# Minibinder variants against a bacterial acetyltransferase

Target acetyltransferase: MKKYLLFALPFFVVGCSEEVKSVDWWGQHLTEAKQKQAECEKSGSDSQNCKNVKQALFIQSQKDAPVPTFD

Starting minibinder, 89 residues: SLNARLTAQLLDIIETMKKKLISEVRRAKTKEEMIAVHERVLREFERRVKELIAGATLASPEIKEHLREIAKPAYRELIPIFLDLLQQQ

In silico complex, binder last:
């Protein structure tokens, strides 16, 4: 009984941590970046990952931006 | 000539926008301000080129298309310039 409770608490705490990924990492993993950005918008989070993923997606949008026709 | 005059005006717009981007992004204090400057400069570039072409009522369609073909790569070139400045902060 008590042994199972102690075993579960360390596992649950470790599983709650989120590793911070760099702007470059998110830029190289755009599918994950888009999913993470949706989570950040839904939760209203401003975590380091949410800041990093926002910048990575902004950089990608600039690389993909169309050139005006100038009509 | 009309073509030479319009081309000179376009090159002046291009140089002015490039200098403005570099100087104003460098003076920005936050990444949010840098992005706002970049977006404003790109809109102003597009506006000035459109106004130049629209005001050139005596220019042939061929001259107007030549101006557009000069403007497109110049506009595109501002993106890597901005991204380099953004990453220096």

The site lies at the C-terminal end of the target sequence, where a helix presents Q55, F58, I59, Q62 and K63 and a loop continues through V67, P68, T69, F70 and D71. The binder covers it with helices 2 and 3, grouping side chains around the target's F58 and F70.

All structures and outcomes here come from prediction, and none has been measured. Each candidate is built on and compared with the template, the best design so far, which is initially the starting sequence. Changes always refer to the binder, and target residues are labelled as such.

1. I79Y + L86M is predicted to be severely damaging. In the template, both positions face the target helix from helix 3, with I79 against target Q62 and L86 against target F58. The candidate has no reliable docked structure, so its contacts cannot be read. Tyrosine may be too bulky at 79, but its effect cannot be separated from that of methionine at 86.

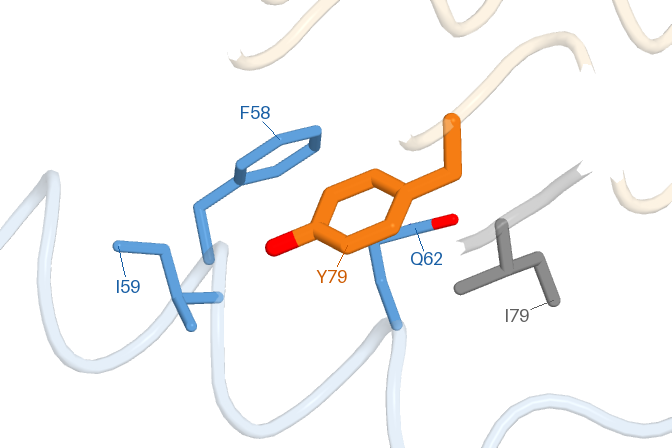
I79Y, with the old side chain in gray, the new one in orange and target F58, I59 and Q62 in blue. Dashes in these pictures mark polar contacts in a single prediction; the text counts only contacts that most of the models share.

2. For A71W + L86V, the prediction is heavy damage. The small A71 lies directly against target F70, and L86 meets target F58. With the changes, the binder cannot be placed on the target with confidence. A plausible reading is that tryptophan takes up space the F70 ring needs, while the shorter valine may also give F58 less cover.

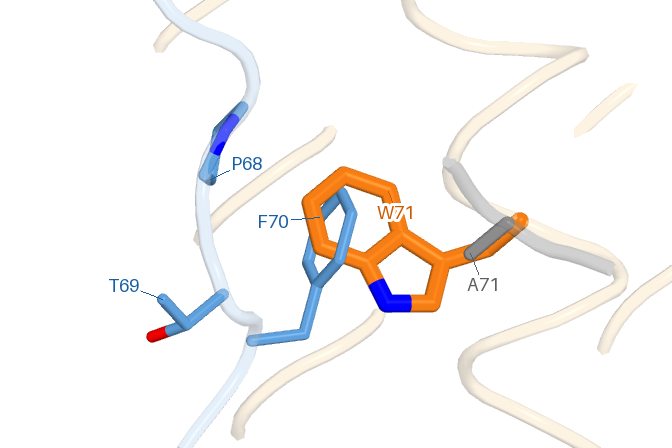
A71W laid onto the template's pose, beside target P68, T69 and F70.

3. V49L + Y75M is predicted to be damaging. Leucine at 49 still touches target F70, and methionine at 75 reaches target P68 and F70 as the tyrosine does. However, the binder's unchanged F45 loses contact with F70. This suggests that the pocket around that ring depends on side-chain shape as well as hydrophobicity.

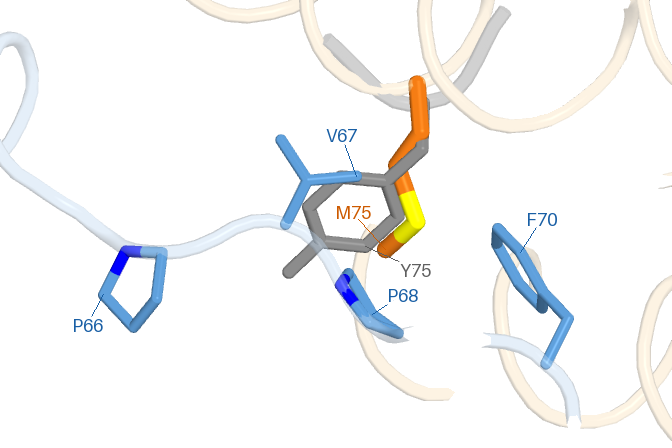
Y75M alongside target P66, V67, P68 and F70.

4. I53V + F82Y comes out as damaging in the prediction. I53 only grazes target F70, and valine there has no consistent contact. Y82 keeps an aromatic ring against target F58, but the neighbouring binder residue L83 loses target K63. The added hydroxyl may sit poorly in this nonpolar contact, or trimming 53 may loosen the binder's own packing.

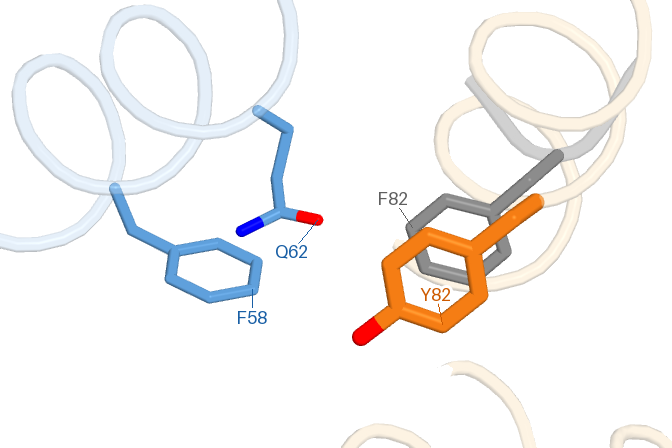
F82Y near target F58 and Q62.

5. K31S + I79H is predicted to be highly damaging. The template's K31 hydrogen-bonds to target Q55 and its I79 rests on target Q62, whereas the candidate yields no trustworthy complex. Serine is probably too short to keep that hydrogen bond, and histidine puts a polar ring in place of a branched hydrocarbon. Either could contribute.

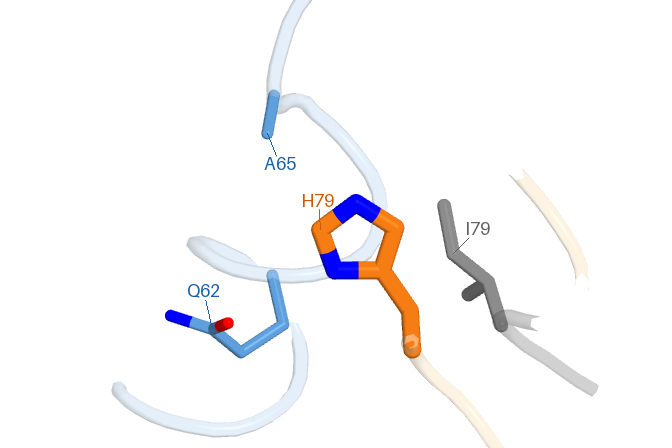
I79H with target Q62 and A65.

6. The pair R68F + K72N has a damaging predicted effect. In helix 3, R68 lies against target F70, hydrogen-bonds to its backbone and forms a salt bridge with target D71. Phenylalanine touches both residues but can make neither polar interaction. K72 stretches along target V67, T69 and F70, while the shorter asparagine reaches only V67. Both changes plausibly loosen the hold on the loop.

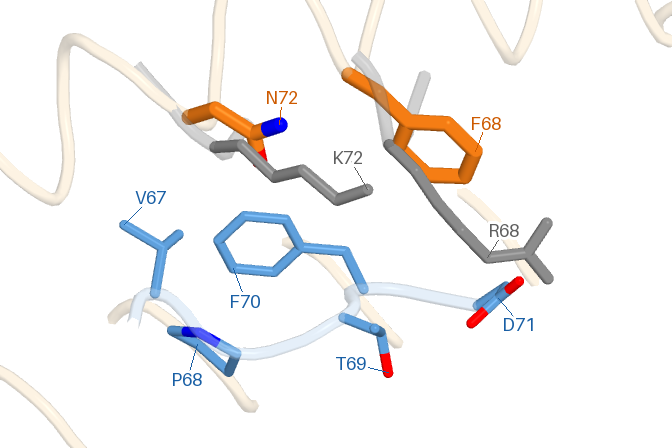
R68F + K72N beside the target loop from V67 to D71.

7. E39I + I79T is predicted to be damaging. Isoleucine at 39 settles against target F58, which the glutamate only brushes, and threonine at 79 retains the contact with target Q62. The contacts alone do not explain the decline, though threonine offers less nonpolar surface than the isoleucine it replaces.

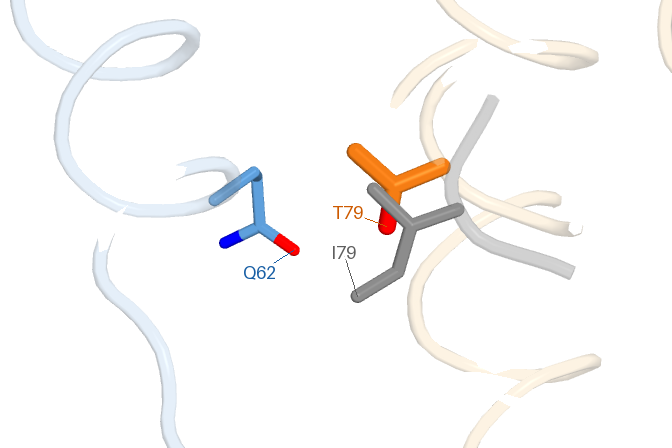
I79T next to target Q62.

8. Prediction marks K72I + F82M as damaging. I72 keeps target V67 and F70 but lacks the lysine's contact with target T69. M82 stays on target F58, which the binder's H38 now also touches, and L83 loses target K63. Shorter reach at 72 and the loss of a ring at 82 are both possible causes.

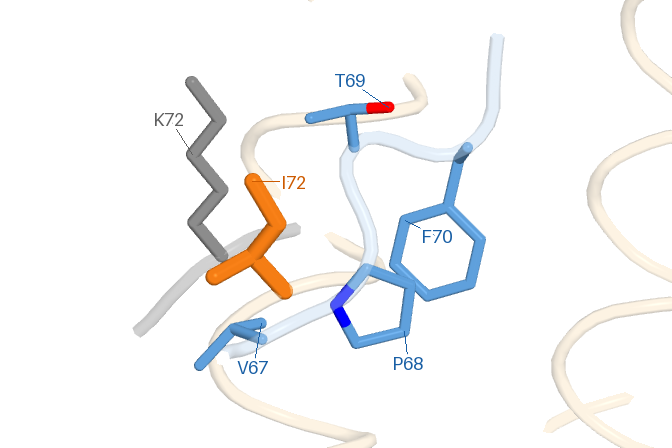
K72I with target V67, P68, T69 and F70.

9. V49D + R68W is predicted to be severely damaging. V49 lines the template's pocket for target F70, and R68 holds the target's F70 backbone and D71. No dependable pose emerges for the candidate. Aspartate would bring a charge into a hydrophobic pocket, and tryptophan cannot form the salt bridge, so both changes look poorly matched to the loop.

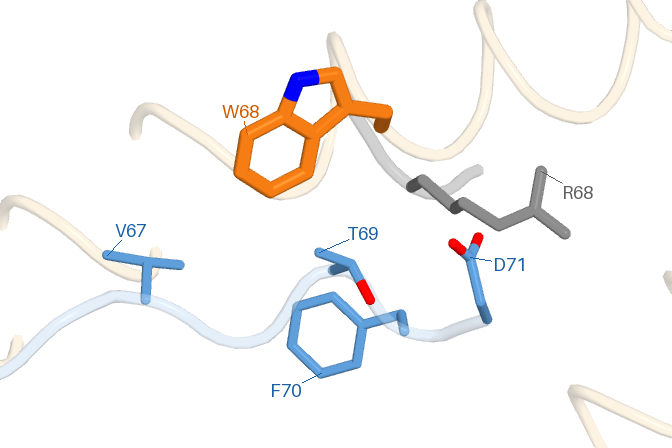
R68W laid onto the template's pose, with target V67, T69, F70 and D71.

10. With I35E + Y75V, the predicted damage is large. E35 still meets target F58, and V75 still meets target P68 and F70, but the binder's F45 loses target F70 and its L83 loses target K63. F45 also disengages in candidate 3, where Y75 is likewise replaced, which suggests that the tyrosine helps organize the pocket. A carboxylate against the F58 ring may add to the cost.

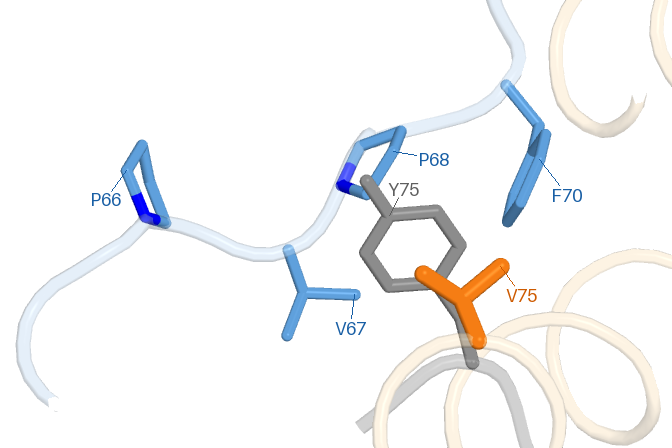
Y75V facing target P66, V67, P68 and F70.

11. I35F + R68F is predicted to be very damaging. The larger F35 touches target Q55 as well as F58. F68 keeps only a packing contact with target F70, without the arginine's hydrogen bond or salt bridge. Elsewhere, K72 loses target T69 and L83 loses target K63. As in candidate 6, the missing polar anchor is a likely factor, although crowding at 35 cannot be excluded.

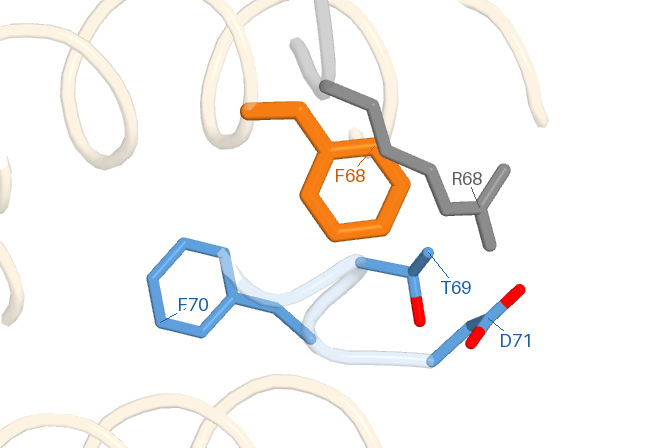
R68F near target T69, F70 and D71.

12. H38Y + Q87M is predicted to be tolerated, ranking about level with the template. Tyrosine preserves the histidine's hydrogen bond to target Q62 and also lies against that residue. M87 reaches target I59, where the glutamine has no stable contact. The added contacts bring no clear net benefit, and the template is retained.

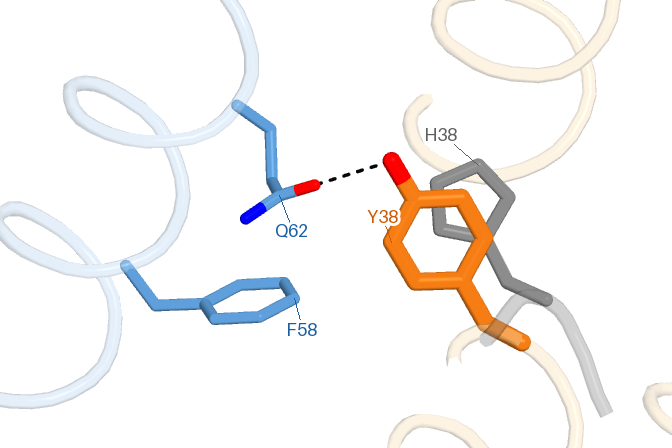
H38Y beside target F58 and Q62.

13. E39V + K72L is strongly damaging by prediction. Valine gives up even the glutamate's faint contact with target F58. L72 touches target V67 and F70 but not T69, while R68 loses its hydrogen bond to the target F70 backbone and L83 loses target K63. Asparagine, isoleucine and leucine at 72 all miss T69, so the long, unbranched lysine seems to fit this loop better.

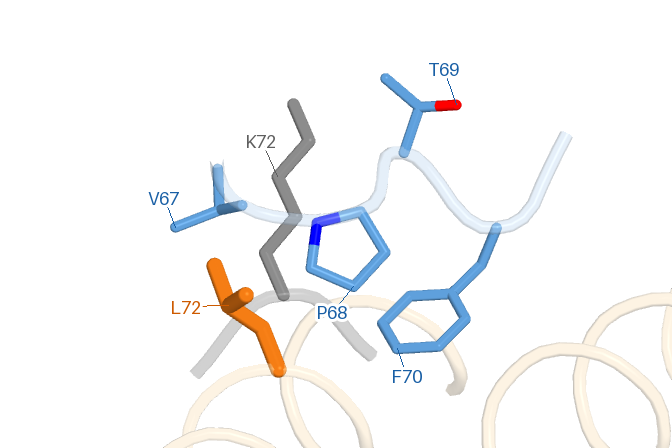
K72L along target V67, P68, T69 and F70.

14. H38Y + E39F is predicted to be advantageous, and this candidate becomes the template. Both new rings on helix 2 lie against target F58 and Q62, Y38 keeps the hydrogen bond to Q62, and the binder's Q87 gains target I59. Since H38Y also appears in the neutral candidate 12, F39 may matter more, filling space the glutamate leaves open. Neither change is tested alone, however, and the rings may work together.

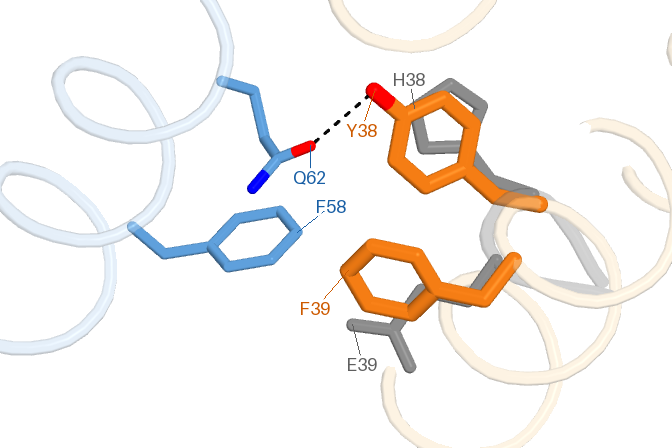
H38Y + E39F with target F58 and Q62.

15. F39I + L86F is predicted to be severely damaging relative to the new template. I39 keeps target F58 but no longer reaches target Q62. F86 sits on target Q55 and I59, away from the leucine's partner F58. The binder also loses K31's hydrogen bond to target Q55, F82's contact with target F58 and Q87's with target I59. Together these losses suggest a shifted fit along the target helix.

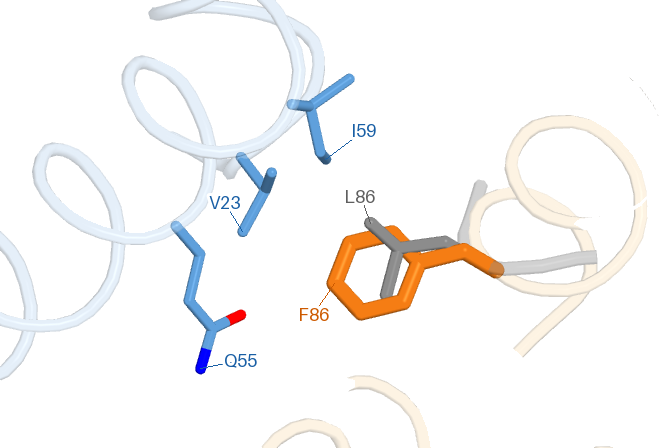
L86F with target V23, Q55 and I59, the old binder laid onto the new pose.

16. E46I + I53L is tolerated in the prediction, with no clear difference, so the template stays. I46 contacts target P68 and F70 just as the glutamate does, and position 53 remains at the fringe of F70. The binder's Y75 loses a contact with target V67. Position 46 appears to contribute through its carbon chain, with little need for the charge.

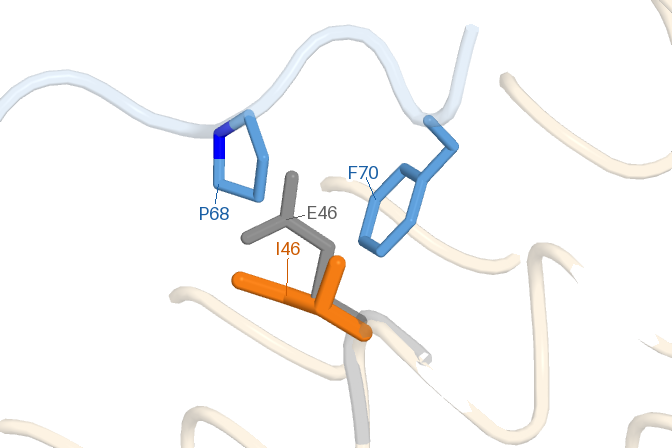
E46I against target P68 and F70.

17. Y38F + L86F is predicted to be damaging. Without the hydroxyl, residue 38 still touches target Q62 but cannot hydrogen-bond to it, and it also loses target F58. F86 keeps the leucine's contact with F58 and extends to target Q55 and I59. The lost hydrogen bond is a reasonable explanation, though F86 is also present in candidate 15 and may share the blame.

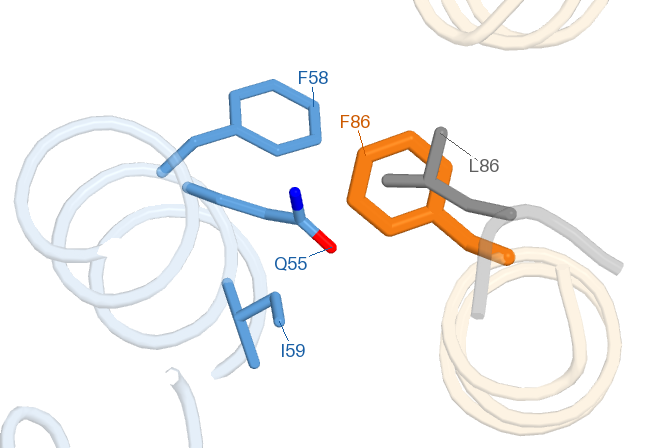
L86F among target Q55, F58 and I59.

18. For R76H + L86Y, the predicted effect is advantageous, and both changes join Y38 and F39 in the template. Histidine at 76 touches target V67 as the arginine does. Y86 covers target I59 in addition to F58. Broader cover of this hydrophobic patch may help, but F86 reaches both in candidate 17 without an overall gain. The tyrosine hydroxyl or the change at 76 could therefore matter too.

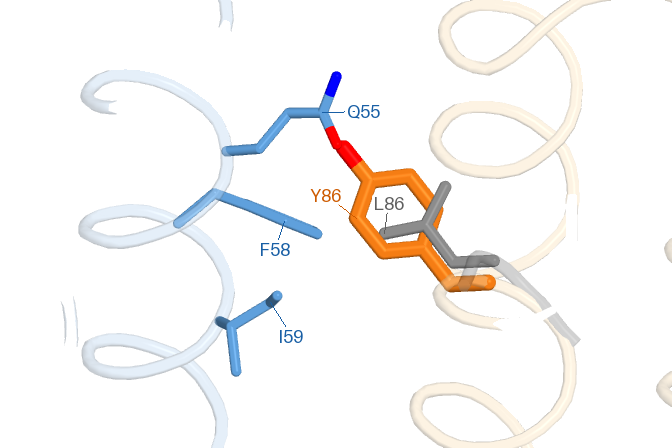
L86Y with target Q55, F58 and I59.

19. L83S + Y86Q is predicted to be damaging and is not carried forward. S83 keeps target I59 but loses target Q62. Q86 leaves target F58 and I59 to contact and hydrogen-bond with target Q55. Elsewhere, H76 gains a hydrogen bond to the target K63 backbone, I79 reaches K63 and F82 reaches target I59, while Y75 loses target V67 and Q87 loses I59. The new contacts apparently do not make up for the nonpolar surface removed.

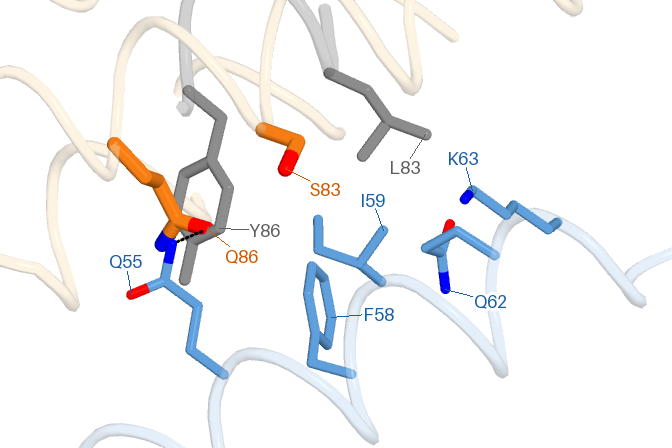
L83S + Y86Q beside target Q55, F58, I59, Q62 and K63.

The best design overall is candidate 18, which carries H38Y + E39F + R76H + L86Y. It ranks far above the starting design, and its interface is predicted with confidence.

Final sequence: SLNARLTAQLLDIIETMKKKLISEVRRAKTKEEMIAVYFRVLREFERRVKELIAGATLASPEIKEHLREIAKPAYHELIPIFLDLYQQQ

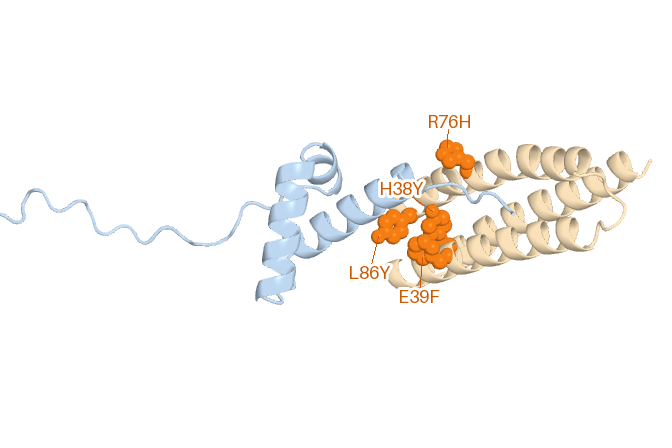
The whole final complex, with the target in pale blue, the binder in pale orange and side chains that differ from the start as orange spheres.

The predictions favor a binder that holds both the target helix and the loop after it. Because every candidate pairs two changes, preferences at single positions are inferences. At the helix, they favor aromatic and other nonpolar cover over target F58, I59 and Q62. The binder's Y38 supplies a ring and a hydrogen bond, F39, F82 and Y86 surround target F58, and aliphatic I35, I79 and L83 fill in around them, with K31 reaching target Q55 at the edge.

At the loop, they favor a closely fitted pocket for target F70, built from the binder's F45, V49, small A71 and aromatic Y75, and bordered by E46 and K50. A long K72 runs along the loop, and R68 secures the target's F70 backbone and D71. Binder positions 46, 53, 76 and 87 allow some variation. The predictions disfavor candidates that put acidic residues at 35 or 49, add bulk at 35 or 71, replace R68, K72, Y75, I79 or F82, remove the hydrogen-bonding group at 38, or use smaller polar side chains at 83 and 86.